The target is an FHA domain-containing protein from Roseburia.

Target sequence: MKGKSKKKTNGEAGSIIIEPSEPPVVPKYDFSGQLAVYLLKGEREDDIPPCSIKLFGKSRKSISFDWVKDRCGIDYKLSDADKIRFTGGKDHTLCFKNTGYATIVKGNQILKRERKYSLCYGEKILLIFNNGGTEIELHYKNMKPSER

Starting minibinder sequence: DIEEIEKLLKAMRASFDEDKLLERFQALIKNYFSSSEFKSDEERRRFLIYLHNYINYYFAKFGKKAGKAEKKIFEKIFDKFWNIMQKEMKKSQ

Predicted structure:
């Protein structure tokens, strides 16, 4: 039976036993799903409709919220939006980290800066920018075959 | 109410007495949450979220010109502010 299918290091595995295989291995998970973006409070009185950003199928290694907001027609500056970055995660999750000073809330938890978090399908986060001047909800959603 | 917090932060910034800063900030937060101005748990929660964002911006503004030692103190204070605010958010349950 073969539980470990890919464990074949070369024939003579002597040196491998000491765990020498740490070249900089970065786990690479594809993006899944989509982000629904809702502008709950903006710096302008503009009525920007909700938008959905397709993540499934993208070949980028990471995206920033600054990139996301630009695609949603939010054309004014959001301080540190470029410091919120997303990557694909294990099991179709969406990983992200905030290295800036925006506030991110998930449920009743204010997320810590410099800490990696993930979203499962159906989960939401709230983003606060510019001293409370802009408030955005992100909803991570699956993609139906018809939406692909 | 944000103006009172800003005045407190400005008056205390030069001391960097971590325990004194946190004690006064905690008292200020508790005074605002004891106020009848908050009519619901959701209103109180939103105030905390916006206050967190304001304090983040305040530290970012001063952190840009701070030296390494000042930044380390700010991050330590910031982590303790986070704990205080997170604890207050959970009291709504």
């Amino acid at each position: 039976m073969k539980g470990k299918s890919k464990k074949k290091t070369n024939g003579e595995a002597g040196s491998i036993i000491i765990e020498p295989s740490e070249p900089p291995v970065v786990p690479k998970y594809d993006f899944s799903g989509q982000l629904a973006v809702y502008l709950l409070k903006g710096e302008r009185e503009d009525d920007i409709p909700p938008c959905s950003i397709k993540l499934f199928g993208k070949s980028r290694k990471s995206i920033s919220f600054d990139w996301v907001k630009d695609r949603c027609g939010i054309d004014y500056k959001l301080s540190d939006a470029d410091k919120i970055r997303f990557t694909g995660g294990k099991d179709h999750t969406l990983c992200f980290k905030n290295t800036g000073y925006a506030t991110i809330v998930k449920g009743n938890q204010i997320l810590k800066r410099e800490r990696k978090y993930s979203l499962c399908y159906g989960e939401k986060i709230l983003l606060i920018f510019n001293n409370g001047g802009t408030e955005i909800e992100l909803h991570y959603k699956n993609m139906k075959p018809s939406e692909r | 109410d944000i103006e009172e917090i800003e005045k407190l932060l400005k008056a205390m910034r030069a001391s960097f007495d971590e325990d004194k800063l946190l004690e006064r900030f905690q008292a200020l937060i508790k005074n605002y949450f004891s106020s009848s101005e908050f009519k619901s748990d959701e209103e109180r929660r939103r105030f905390l979220i916006y206050l967190h964002n304001y304090i983040n911006y305040y530290f970012a503004k001063f952190g840009k010109k701070a030296g390494k030692a000042e930044k380390k103190i700010f991050e330590k204070i910031f982590d303790k502010f986070w704990n205080i605010m997170q604890k207050e958010m959970k009291k709504s349950q």

Every structure and binding effect described here is computed rather than measured.

## Trial 1: Gln86Ser/Met89Ala

The binder's Gln86 hydrogen-bonds to the backbone of target Asn108 and Ile110, and its helix 4 neighbour Met89 rests against both. Which binds more strongly, Gln86Ser/Met89Ala or the starting design?

The starting design is predicted to, and remains the current lead. Both shorter side chains only graze this target loop, suggesting that reach matters here.

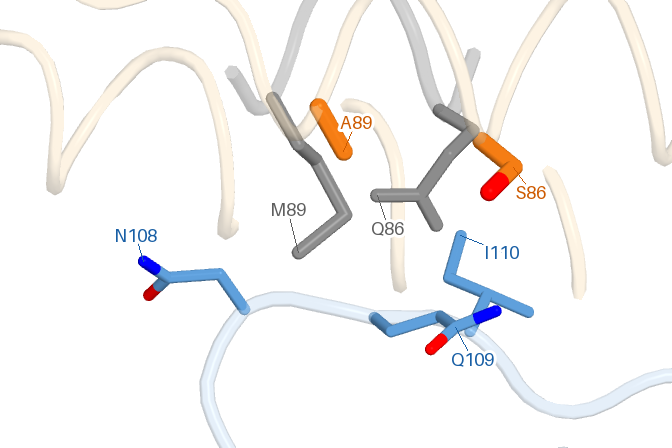
Gln86Ser/Met89Ala near target Asn108, Gln109 and Ile110, with old side chains gray, new ones orange and target residues blue. The close-ups each come from a single predicted structure, whose polar contacts are dashed; the text counts only contacts that most of the models share.

## Trial 2: Ala60Lys/Gly63Asp

On binder helix 3, Ala60 touches target Tyr101, while Gly63 has no lasting contact. Does Ala60Lys/Gly63Asp enhance binding?

Yes, predicted binding improves, and this becomes the current lead. Lys60 adds a salt bridge to target Asp80 and a hydrogen bond to Ser79, while Asp63 hydrogen-bonds to target Tyr101. Either residue's new polar contacts could explain the gain.

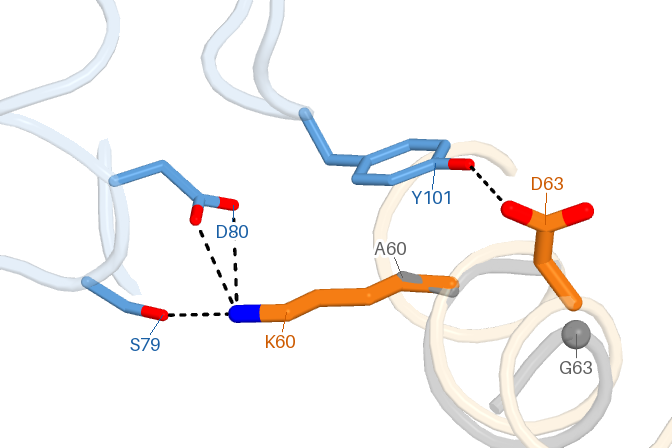
Ala60Lys/Gly63Asp with target Ser79, Asp80 and Tyr101.

## Trial 3: Asn53Gln/Trp82Ala

Binder Asn53 hydrogen-bonds to target Thr103 and the backbone of Ile128, Asn131 and Gly132. Binder Trp82 contacts target Ile110 and Lys112. With Asn53Gln/Trp82Ala, does binding go down?

Yes, it is predicted to drop. The longer Gln53 bonds to target Thr103 and Asn130 but loses the backbone network, and Ala82 loses contact. Both losses may contribute.

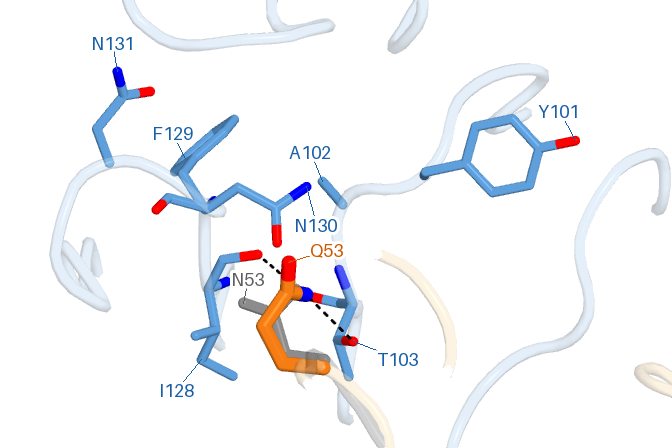
Asn53Gln with target Thr103, Ile128, Asn130 and Asn131.

## Trial 4: Ile49Trp/His52Leu

On helix 3, binder Ile49 sits against target strand residues Val105 and Ile128, and binder His52 hydrogen-bonds to target Thr103. Will Ile49Trp/His52Leu let the binder engage more strongly?

No, far less strongly, by prediction. No reliable bound arrangement emerges, so contacts cannot explain why. Tryptophan may be too bulky, and leucine's side chain cannot hydrogen-bond.

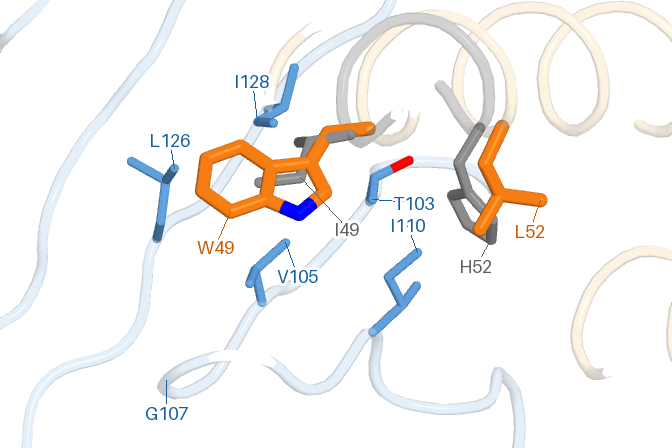
Ile49Trp/His52Leu with target Thr103, Val105, Ile110 and Ile128.

## Trial 5: Ile49Val/Gln86Asn

Binder Ile49 covers target Val105 and Ile128, while Gln86 bonds to the target backbone at Asn108 and Ile110. Does Ile49Val/Gln86Asn make the binder bind better?

No, computed binding stays about the same, and the current lead stands. Val49 keeps both hydrophobic partners and Asn86 keeps the bond to target Ile110, which apparently suffices.

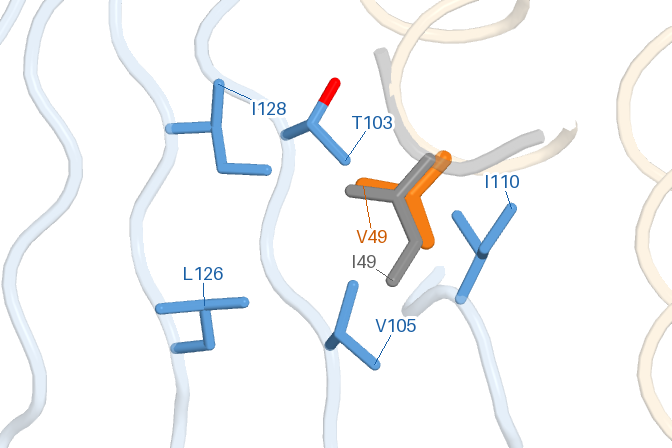
Ile49Val with target Val105 and Ile128.

## Trial 6: Arg45Lys/Ile49Tyr

Binder Arg45 hydrogen-bonds to the backbone of target Gly107, and Ile49 meets target Val105 and Ile128. Which binds more strongly, Arg45Lys/Ile49Tyr or the current lead?

The prediction favors the current lead. Lys45 bonds to target Asn108 instead, and Tyr49 additionally reaches target Ile110 and Leu126. However, binder Tyr57 loses contact with target Phe129 and Asn130, so the added bulk may displace helix 3.

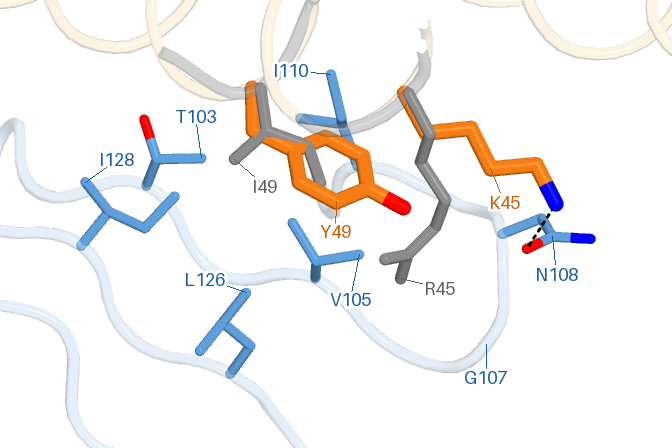
Arg45Lys/Ile49Tyr with target Val105, Gly107, Asn108 and Ile128.

## Trial 7: Ser92Glu/Gln93Arg

At the binder's tail, Ser92 brushes target Asn108 and Gln93 hydrogen-bonds to it. Does Ser92Glu/Gln93Arg enhance binding?

No, modelled binding is essentially unaltered, and the mutations are dropped. Neither new residue holds a contact, suggesting that the tail contributes little.

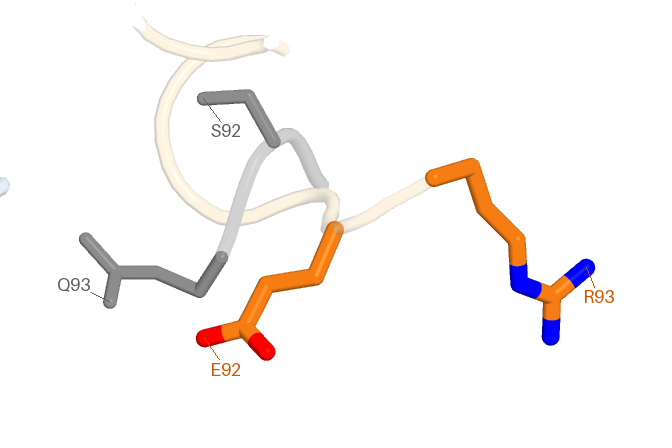
Ser92Glu/Gln93Arg, with the old binder laid onto the new pose and no target residue near enough to draw.

## Trial 8: Asn53His/Asn56Lys

Binder Asn53 bonds to target Thr103 and nearby backbone, and Asn56 to the backbone of target Tyr101. Does introducing Asn53His/Asn56Lys lower binding?

Yes, predicted binding falls. Both new residues bond to target Thr103, but His53 lacks asparagine's backbone bonds, and binder Ile49 and His52 lose contacts. The larger side chains probably crowd this patch.

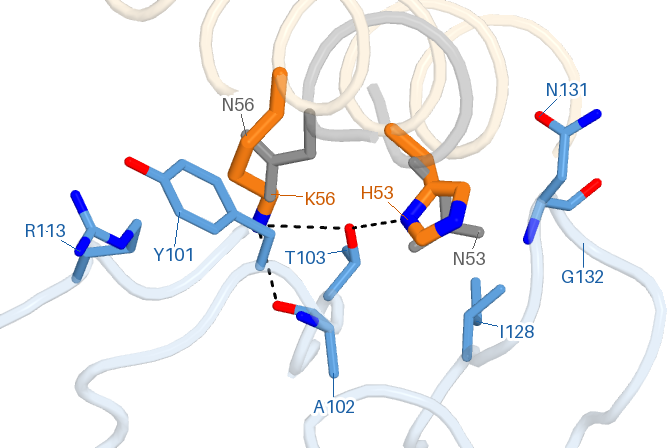
Asn53His/Asn56Lys with target Tyr101, Thr103, Ile128 and Asn131.

## Trial 9: Ile49His/Asp63Arg

Binder Ile49 lies on target Val105 and Ile128, and Asp63 hydrogen-bonds to target Tyr101. Will Ile49His/Asp63Arg strengthen engagement?

No, it is expected to be far weaker. The complex is too uncertain to assign contacts. A polar ring may suit the hydrophobic patch poorly, and the charge reversal may also cost something.

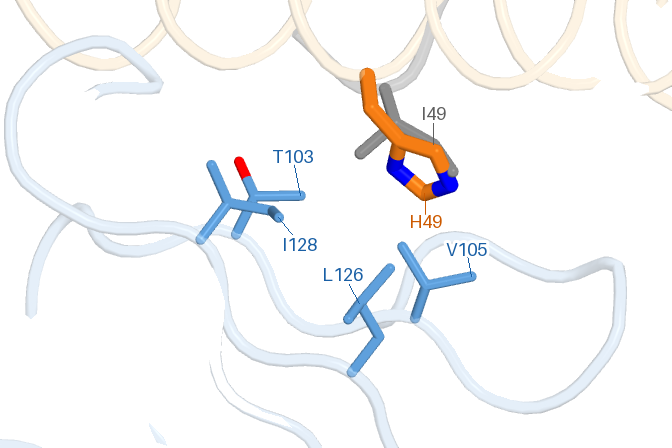
Ile49His laid onto the earlier design's pose, with target Val105 and Ile128.

## Trial 10: Lys60Gln/Met89Phe

Binder Lys60 forms a salt bridge with target Asp80, and Met89 touches target Asn108 and Ile110. Does Lys60Gln/Met89Phe improve binding?

No, predicted binding stays about level, so the current lead remains. Gln60 replaces the salt bridge with a hydrogen bond, while Phe89 adds contact with target Val105 and Gln109. A loss and a gain may cancel, or both mutations may be neutral.

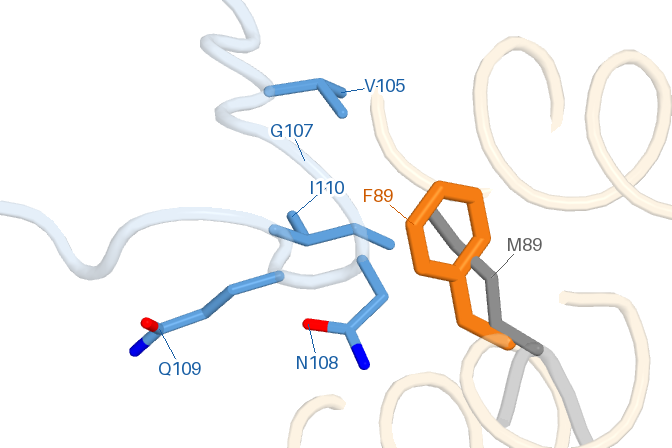
Met89Phe with target Val105, Asn108, Gln109 and Ile110.

## Trial 11: Phe59Gln/Met89Phe

Binder Phe59 only skims target Tyr101, and Met89 leans on target Asn108 and Ile110. Which binds more strongly, Phe59Gln/Met89Phe or the current lead?

The variant is predicted to, and becomes the current lead. Gln59 settles against target Tyr101, and Phe89 again spreads onto target Val105 and Gln109. Broader packing plausibly helps, this time with the Lys60 salt bridge intact, though neither mutation is tested alone.

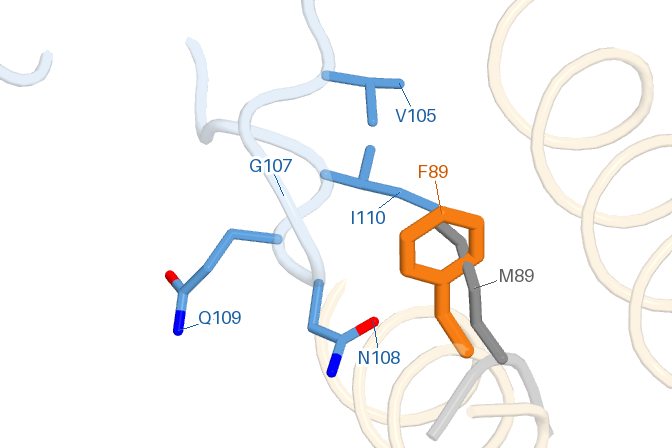
Met89Phe beside target Val105, Asn108, Gln109 and Ile110.

## Trial 12: His52Phe/Asp79Ile

Binder His52 hydrogen-bonds to target Thr103, and Asp79, on helix 4, forms a salt bridge with target Lys112. Does His52Phe/Asp79Ile enhance binding?

No, it reduces computed binding. Phe52 touches only target Ile110, Ile79 has no stable partner, and binder Asn53 loses some bonds. Removing either polar interaction could be responsible.

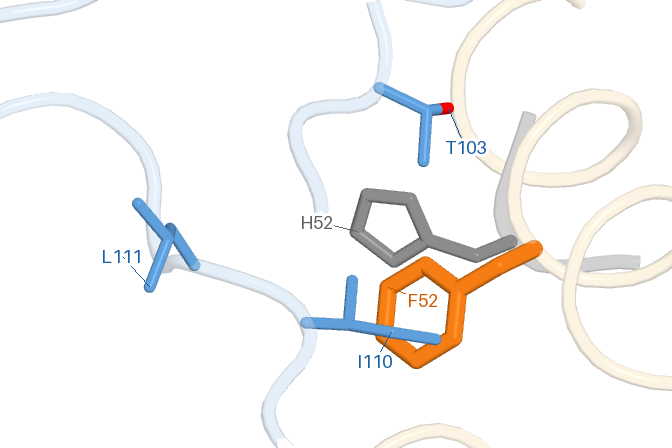
His52Phe with target Thr103, Ile110 and Leu111.

## Trial 13: Arg46Gln/His52Asn

Binder Arg46 forms a salt bridge with target Glu135, and His52 contacts target Thr103 and Ile110. With Arg46Gln/His52Asn, does binding go down?

Yes, it drops in the prediction. Asn52 preserves histidine's contacts, whereas neutral Gln46 scarcely reaches target Glu135. The lost salt bridge is the likelier cause, although binder Asn53 also loses contacts.

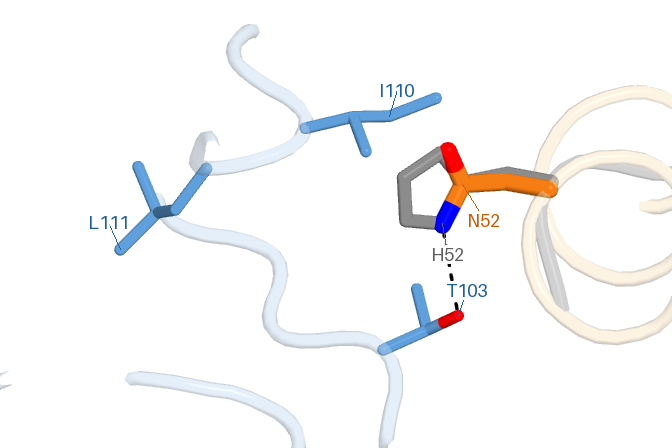
His52Asn with target Thr103, Ile110 and Leu111.

## Trial 14: Asn53His/Lys60Ile

Binder Asn53 bonds to target Thr103, Ile128 and Asn130, and Lys60 to target Ser79 and Asp80. Will Asn53His/Lys60Ile let the binder engage more strongly?

No, modelled engagement weakens. His53 shifts toward target Tyr101 and Asn131, Ile60 gives up both polar partners, and binder Asn56 and Asp63 lose their bonds to target Tyr101. The new packing apparently cannot compensate.

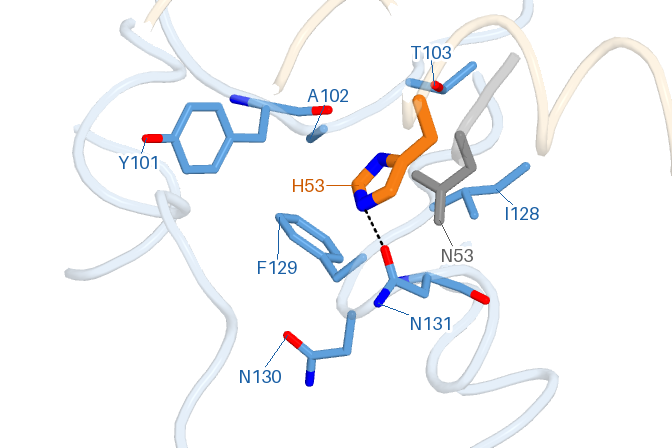
Asn53His with target Tyr101, Thr103, Phe129 and Asn131.

## Trial 15: His52Asn/Lys90Gln

Binder His52 contacts target Thr103 and Ile110, while Lys90, on helix 4, hardly meets target Asn108. Does His52Asn/Lys90Gln make the binder bind better?

Yes, predicted binding goes up, and both mutations are kept. Asn52 retains the hydrogen bond to target Thr103, and Gln90 rests against target Asn108. That closer contact may help, but the mutations' contributions cannot be separated.

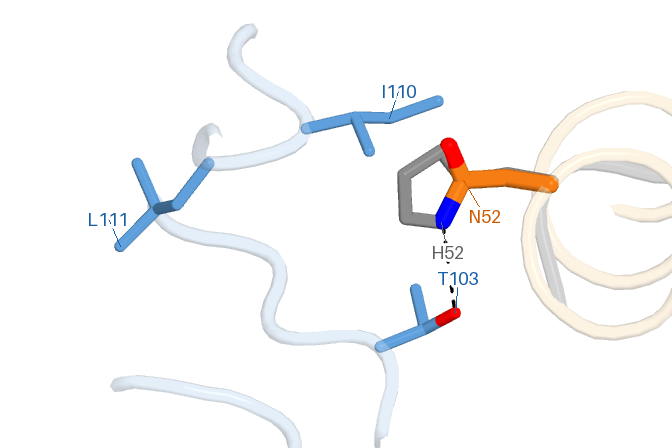
His52Asn beside target Thr103, Ile110 and Leu111.

## What the target wants

The best design carries His52Asn/Phe59Gln/Ala60Lys/Gly63Asp/Met89Phe/Lys90Gln and is predicted to bind far better than the start.

Final sequence: DIEEIEKLLKAMRASFDEDKLLERFQALIKNYFSSSEFKSDEERRRFLIYLNNYINYYQKKFDKKAGKAEKKIFEKIFDKFWNIMQKEFQKSQ

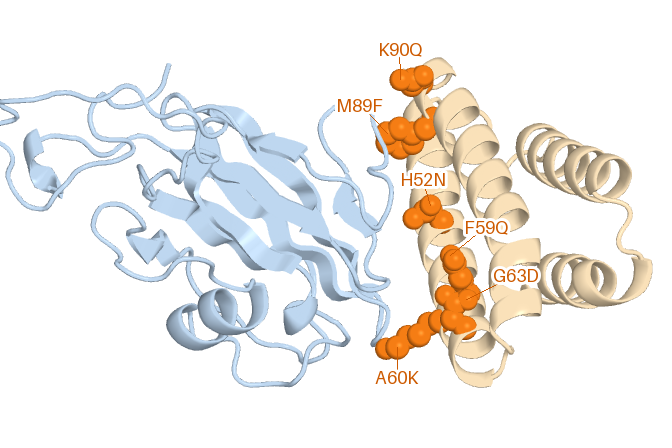
The final complex, with the target pale blue, the binder pale orange and side chains that differ from the start as orange spheres.

Because mutations come in pairs, preferences at single positions are inferences. On binder helix 3, the predictions favor isoleucine or valine at 49 against target Val105 and Ile128, with a hydrogen-bonding residue at 52 and asparagine at 53 beside target Thr103. They favor positive charges at 46 and 60, facing target Glu135 and Asp80, and the binder's polar Asn56, Gln59 and Asp63 around target Tyr101.

On helix 4, they favor Asp79 opposite target Lys112, with aromatics at 82 and 89 and amides at 86 and 90 along the target's Asn108 to Lys112 loop. The binder's tail appears to matter little.

Designs are predicted to fare worse with rings at binder position 49, larger residues at 53, purely hydrophobic residues at 52 or 60, or very small side chains at 82, 86 and 89.